# Designing a nanobody against a GatB/Yqey family protein

The target is a GatB/Yqey family protein from Katanobacteria, possibly one domain of it.

Target sequence: MTVAQIKLKLYEAQKGRDALRVSVLRYLLAAINNAEIAFRTQGKMLGAADVESIIEKQIEQRVDSIQSYKAGNRQDLVDNEAAEMRILKELLDDAQ

Starting nanobody, numbered sequentially along the chain: QVQLVESGGGSVQAGGSLRLSCAASGNTSSIRRYGWFRQAPGKEREGVAALATAAGHTYYADSVKGRFTVSLDNAKNTVYLQMNSLKPEDTALYYCAATDDRDYFRRLDESEYDYWGQGTQVTVSA

The predicted pose of the binder on its target:
């Protein structure tokens, strides 16, 4: 999965008025940009495998949040996190 | 604290199959990723396969893609490496590894793994 591919998906989500997908993809691109800066200071280039690791990490964050919201009986928040996690899983599946 | 114990190694002829097991014990619910690594005589240890526990996503070295499969049995806290179509070049000491680190990392980089098993020997004869 390349940054260019993710930017194209963001553009398509904006045209389709998919607000949740736009939000998820913008947050993901910000995390990738931060990682790219960190890699550059180490003399490294961010690759497709690194992008997949960032997506995986964001999925892990949603899994943790879902567990917390379930414990608090907040199914509305569980549903929101699950929808965001599904978007991230689709990206990871597409990268395969 | 996590402990890892590999098993299932042995000798097999080229073209054969083996299934390695890695039993995890201790604070296994905190494990974010499992990895399989191998070290052939005179070579550096290299990553073979990895599995992210939350996403279920798997990653493989190019040299083993299509031949090896990593899987996890959560009920048994056991990670498997199914090795098919084995080649003499697959001969090595195979290690199970794990990490509970929340930070992202490169999945086949051994420096990203904190817990290690003792290794199990796989020998593939021509």
């Amino acid at each position: 999965m390349t940054v260019a591919q993710i930017k194209l998906k963001l553009y398509e989500a904006q045209k389709g008025r998919d607000a949740l997908r736009v939000s998820v993809l913008r947050y993901l691109l910000a995390a990738i940009n931060n990682a790219e800066i960190a890699f550059r200071t180490q003399g490294k280039m961010l690759g497709a495998a690194d992008v997949e690791s960032i997506i995986e990490k964001q999925i892990e964050q949603r899994v943790d949040s879902i567990q917390s919201y379930k414990a608090g009986n907040r199914q509305d928040l569980v549903d929101n996190e699950a929808a965001e996690m599904r978007i991230l899983k689709e990206l990871l599946d597409d990268a395969q | 604290q996590v402990q890892l114990v590999e098993s299932g190694g042995g000798s097999v002829q080229a073209g054969g199959s083996l299934r390695l097991s890695c039993a995890a014990s201790g604070n296994t619910s905190s494990i974010r990723r499992y990895g399989w690594f191998r070290q052939a005589p005179g070579k550096e240890r290299e990553g073979v396969a990895a599995l992210a526990t939350a996403a279920g996503h798997t990653y493989y070295a190019d040299s083993v893609k299509g031949r090896f499969t990593v899987s996890l049995d959560n009920a048994k806290n056991t990670v498997y490496l199914q090795m098919n179509s084995l080649k003499p070049e697959d001969t090595a000491l195979y290690y199970c590894a794990a990490t509970d680190d929340r930070d992202y990392f490169r999945r086949l980089d051994e420096s990203e793994y904190d817990y290690w098993g003792q290794g199990t020997q796989v020998t593939v004869s021509a």

All structures and outcomes here are computed rather than measured, with each effect reflecting how a predicted interface is rated.

## Trial 1: R106S

Replacing the binder's CDR3 arginine with a small, neutral serine underperforms the starting design in silico. Neither version settles reliably on the target, so there are no trustworthy contacts to explain the difference.

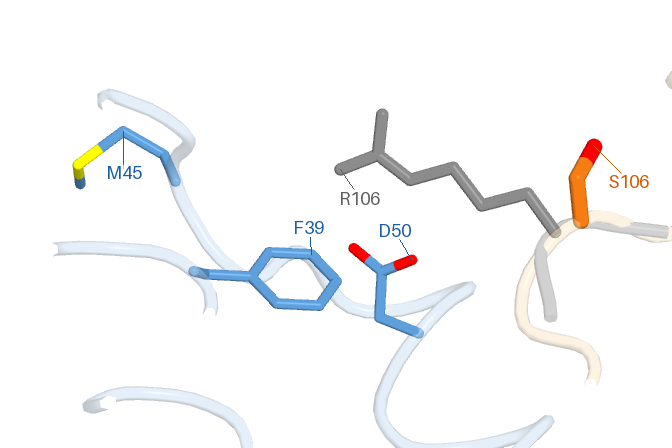
R106S near target F39, M45 and D50, with the old side chain gray, the new one orange and target residues blue. In every panel, a dashed line is a polar contact in that particular model; the text follows the consensus of the predictions, so the two can differ.

## Trial 2: R33G, R102D, Y104S, F105I

Together, R33G in CDR1 and R102D, Y104S and F105I in CDR3 underperform the start. They remove two positive charges and two aromatic rings, but the binder's placement stays uncertain and no single substitution can be blamed.

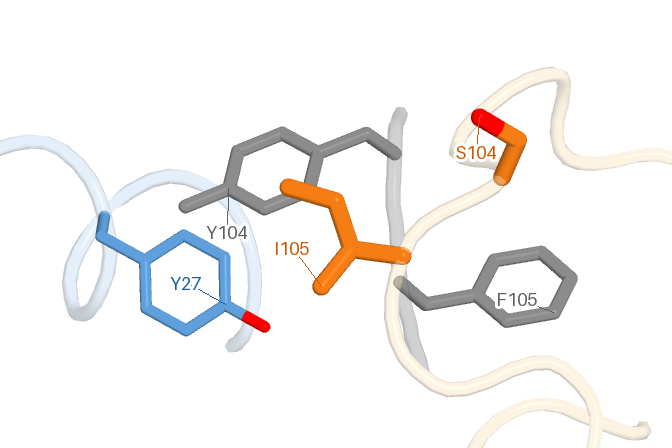
Y104S and F105I with target Y27, the old binder laid onto the new pose.

## Trial 3: R33D, A55N, R102S, R106Y

This set, spanning all three CDRs, also underperforms the start. Losing three arginines and adding an aspartate makes the loops much more negative, without producing a dependable model of the complex.

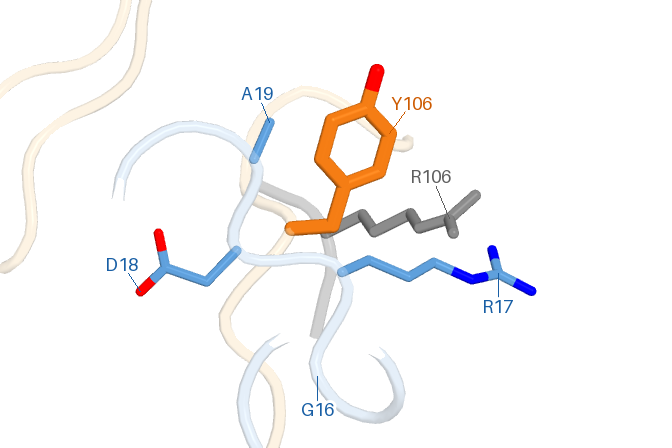
R106Y with target G16, R17, D18 and A19, the old binder laid onto the new pose.

## Trial 4: A52R

With arginine at binder position 52 in CDR2, the design underperforms the start. The long, positive side chain could in principle reach acidic groups, but the docking is too uncertain to assign it a partner.

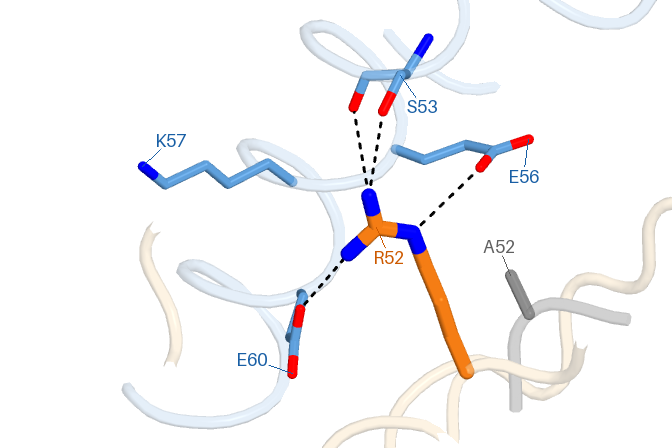
A52R with target S53, E56, K57 and E60.

## Trial 5: R33N, A55I, Y104N, F105Y

These four substitutions underperform the start as a group. CDR1 loses a charge, CDR2 gains hydrophobic bulk and CDR3 has its tyrosine shifted by one position, yet no convincing interface appears.

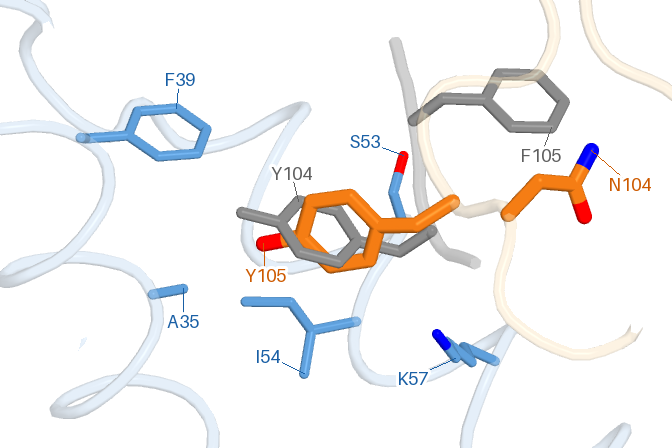
F105Y and Y104N with target A35, F39, S53, I54 and K57.

## Trial 6: R106Y

Tyrosine alone at binder position 106 underperforms, as serine does. Without a reliable pose, the cause is unclear. The starting sequence remains the best design so far.

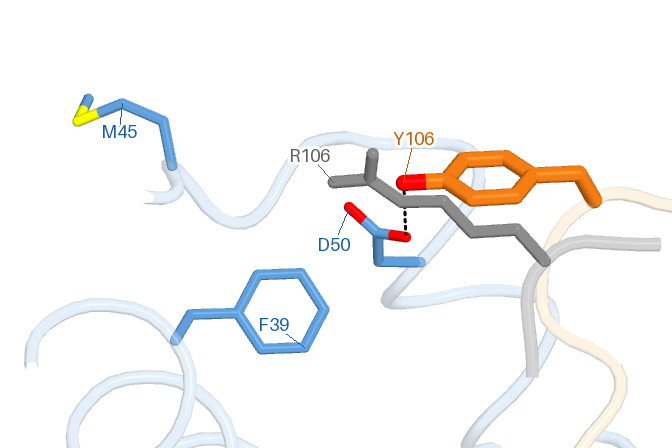
R106Y with target F39, M45 and D50.

## Trial 7: Y59W

Tryptophan at binder position 59 in CDR2 outperforms the start by a wide margin in silico and is carried forward. The model now places the nanobody with confidence. W59 lies against target A49, S53 and E56 and hydrogen bonds to the backbone of A49. Its broad indole ring probably anchors the loop by covering this helical surface while offering an NH to a backbone carbonyl.

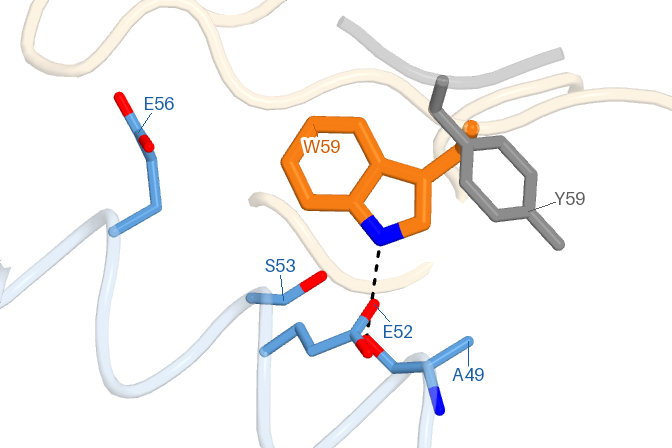
Y59W with target A49, E52, S53 and E56.

## Trial 8: F105L

Leucine at binder position 105 badly underperforms the best design so far. The CDR3 phenylalanine rests against target F39, D50, S53 and I54, and with leucine the complex becomes uncertain again. In this background, the interface may depend on the ring's wider coverage. F105 stays.

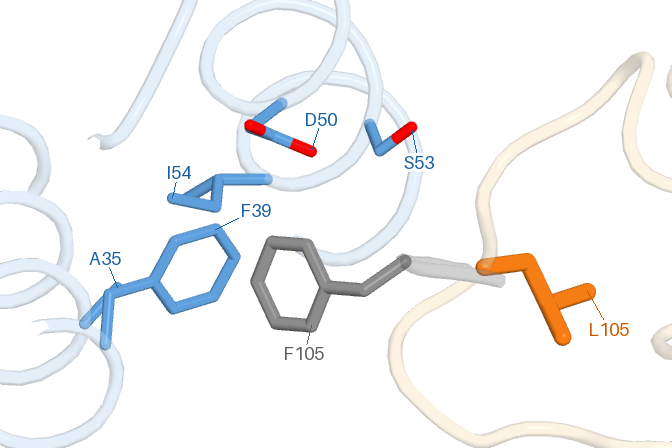
F105L with target A35, F39, D50, S53 and I54.

## Trial 9: A55T

The CDR2 substitution A55T underperforms heavily and is dropped. Binder A55 touches target I59 and hydrogen bonds through its backbone to target E56. Threonine also bonds to E56 and packs against both residues, but binder A54 loses its own backbone bond to E56, and binder R102 no longer packs against target E60. The cost may therefore lie with the neighbors.

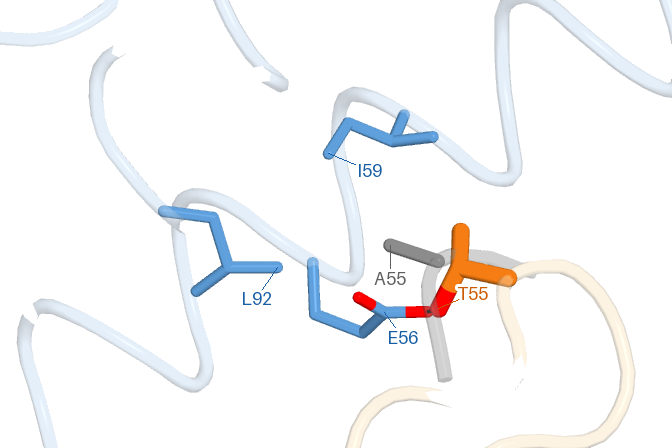
A55T with target E56, I59 and L92.

## Trial 10: R106G

Glycine at binder position 106 outperforms the best design so far and joins W59. The arginine sits close to target K44, another positive charge, whereas glycine has no lasting contact. Relief of repulsion is a plausible reason. Serine and tyrosine also remove the charge without helping, but those trials lack W59 and a defined interface, so a benefit specific to glycine remains possible.

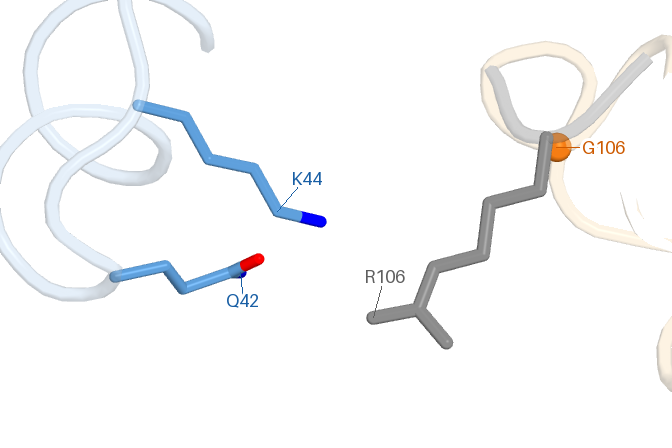
R106G with target Q42 and K44.

## Trial 11: W59Y

Returning binder position 59 to tyrosine underperforms by a large margin. Tyrosine bonds to and touches target E56, but gives up tryptophan's backbone bond to target A49 and its packing on A49, E52 and S53. Binder A54 and A55 lose their bonds to target E56, and binder H57 its bond to target E52.

New salt bridges, from binder R33 to target E56 and binder R107 to target E52, do not compensate. W59 appears to position the whole of CDR2, and it stays.

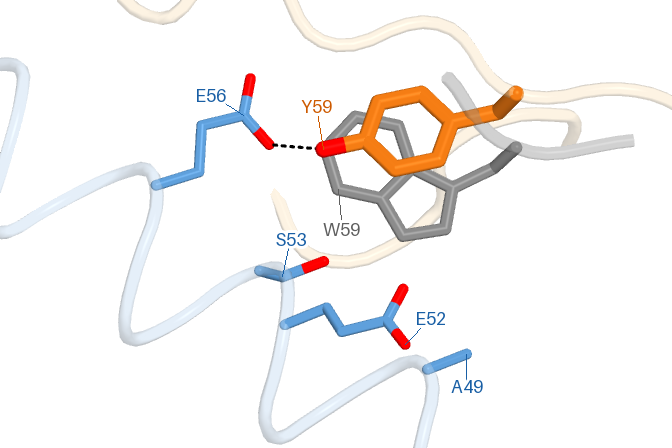
W59Y with target A49, E52, S53 and E56.

## Trial 12: A55T

Tried now alongside G106, A55T again underperforms sharply and is not kept. The threonine bonds to target E56 and packs against E56, I59 and L92, covering more than alanine does. As in trial 9, however, binder A54 loses its backbone bond to E56, suggesting that threonine is a poor neighbor for this alanine.

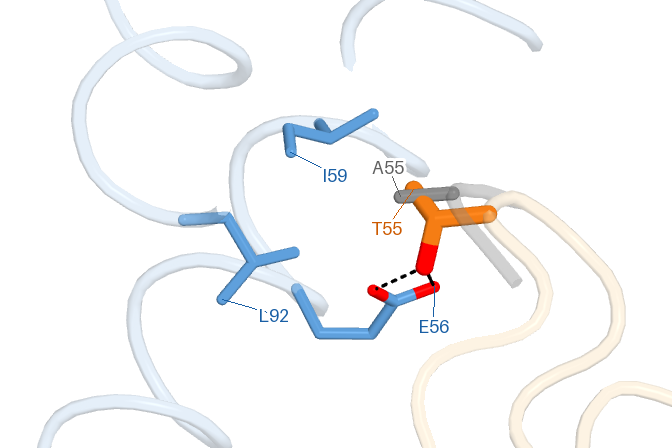
A55T with target E56, I59 and L92.

## Trial 13: T28I, A54I, A55T, D101E

This combination outperforms the best design so far, and all four substitutions are carried forward. Binder positions 28 in CDR1 and 101 in CDR3 have no persistent target contact before or after. T55 makes the same contacts as in trial 12. Binder I54 touches target E60, as alanine does, but lacks the backbone bond to target E56. Binder R32 also stops packing against E60.

The contacts do not explain the gain. Isoleucine may help the loop accommodate threonine, but no trial isolates that pairing.

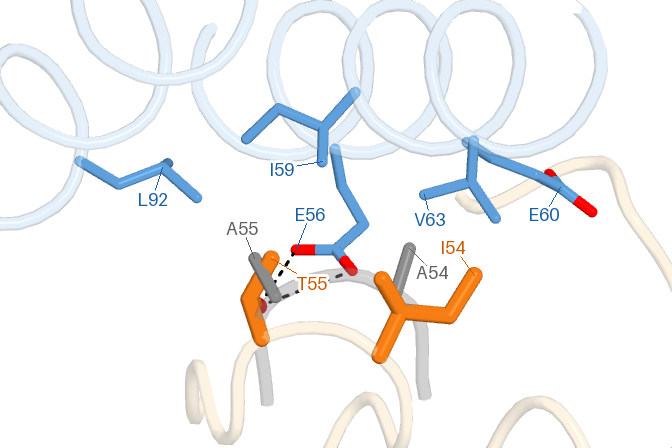
A55T and A54I with target E56, I59, E60, V63 and L92.

## Trial 14: R102F, F105L

Made together in CDR3, R102F and F105L outperform the best design so far, and both are kept. Binder R102 forms salt bridges with target E60 and D64 and a backbone bond to K57. Phenylalanine instead lies across target K57, E60 and Q61, whose side-chain carbons can support a ring. Binder L105 retains contact with target F39, D50 and I54, but not S53.

Elsewhere in the binder, R32 picks up a salt bridge to target D64, W59 bonds to target S53, and D103 packs against target K57. Binder W59, Y104 and R107 give up contacts with target E52, K57 and A49, respectively. Since F105L alone underperforms in trial 8, its effect seems to depend on the surrounding substitutions.

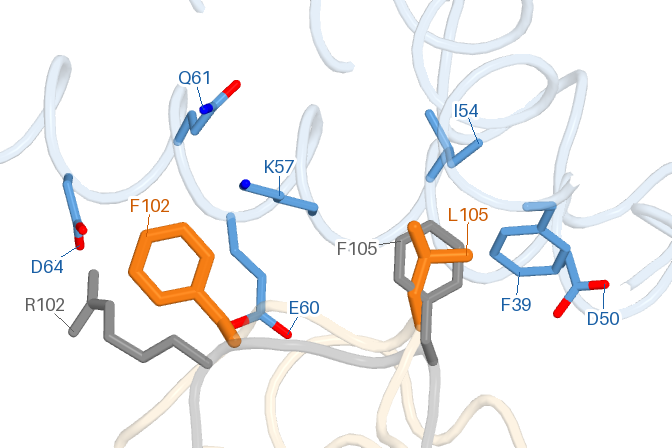
F105L and R102F with target F39, D50, I54, K57, E60, Q61 and D64.

## Trial 15: R107N

Asparagine at binder position 107 in CDR3 greatly underperforms, so arginine stays. R107 packs against target A49 and D50, forms a salt bridge with D50 and hydrogen bonds to S53. The shorter, neutral asparagine keeps only the S53 bond, suggesting that reach and charge matter here.

Binder R32 and F102 also lose contacts with target E60, and W59 its bond to target S53. A new salt bridge from binder R33 to E60 and extra packing by binder Y104 do not offset this.

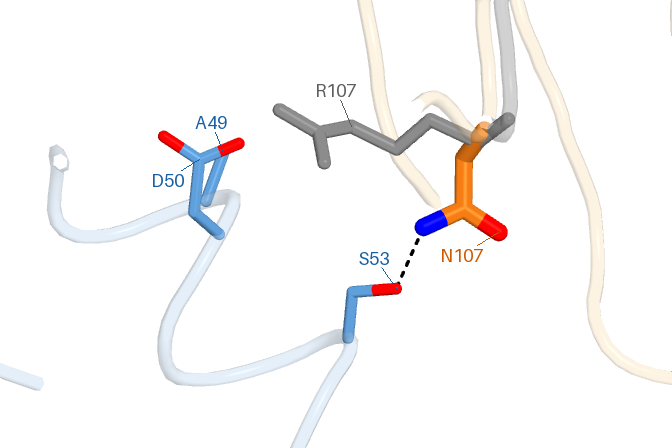
R107N with target A49, D50 and S53.

## Trial 16: T55A, W59Y, F102R, L105F

Restoring these four starting residues markedly underperforms the best design so far, and none is kept. Binder A55 touches only target I59, and binder Y59 only target E56. Binder R102 regains a salt bridge to target E60 but sits near the positive target K57, while binder F105 recovers contact with target S53.

Binder R32 loses its bridge to target D64, and binder H57 trades its bond to target E52 for one to target D93. Trial 11 makes W59Y a likely contributor, though the effects cannot be separated.

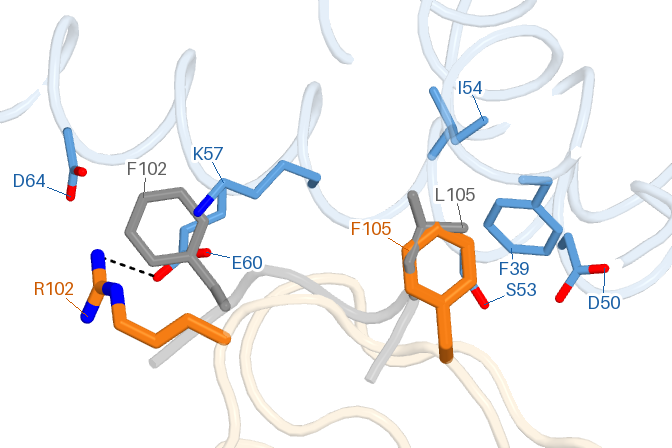
L105F and F102R with target F39, D50, S53, I54, K57, E60 and D64.

## What this target wants from a binder

The best design overall comes from trial 14 and far outperforms the start in silico, with a confidently modelled interface. It carries T28I, A54I, A55T, Y59W, D101E, R102F, F105L and R106G.

Final sequence: QVQLVESGGGSVQAGGSLRLSCAASGNISSIRRYGWFRQAPGKEREGVAALATITGHTWYADSVKGRFTVSLDNAKNTVYLQMNSLKPEDTALYYCAATDEFDYLGRLDESEYDYWGQGTQVTVSA

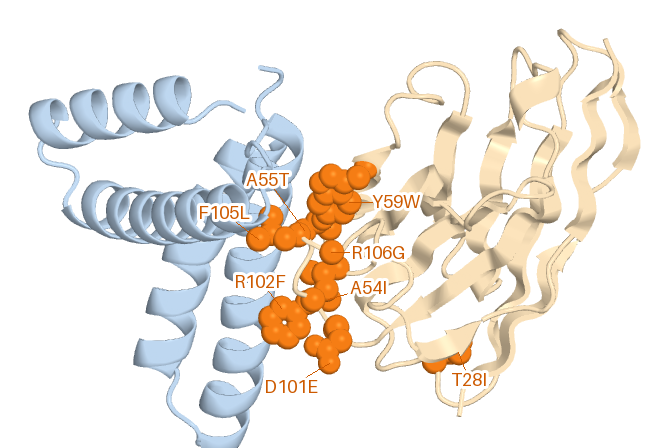
The final complex, with the target pale blue, the binder pale orange and side chains that differ from the start as orange spheres.

The predictions favor a binder that covers the acidic helical face from target A49 to D64. The clearest preferences are tryptophan at binder position 59, bonding to the backbone of target A49, and a long, positive side chain at 107, reaching target D50.

Around these anchors, the favored model pairs binder R32 with target E60 and D64, and binder D103 with target K57. Binder H57, T55 and Y104 hydrogen bond to target E52, E56 and E60, respectively. Hydrophobic side chains supply packing: binder I54 and F102 near target E60, and binder L105 against target F39 and I54.

The predictions argue against tyrosine at binder position 59, asparagine at 107, and a positive charge at 106 beside target K44. They support T55 and L105 only within the combinations tried, since each underperforms when introduced alone.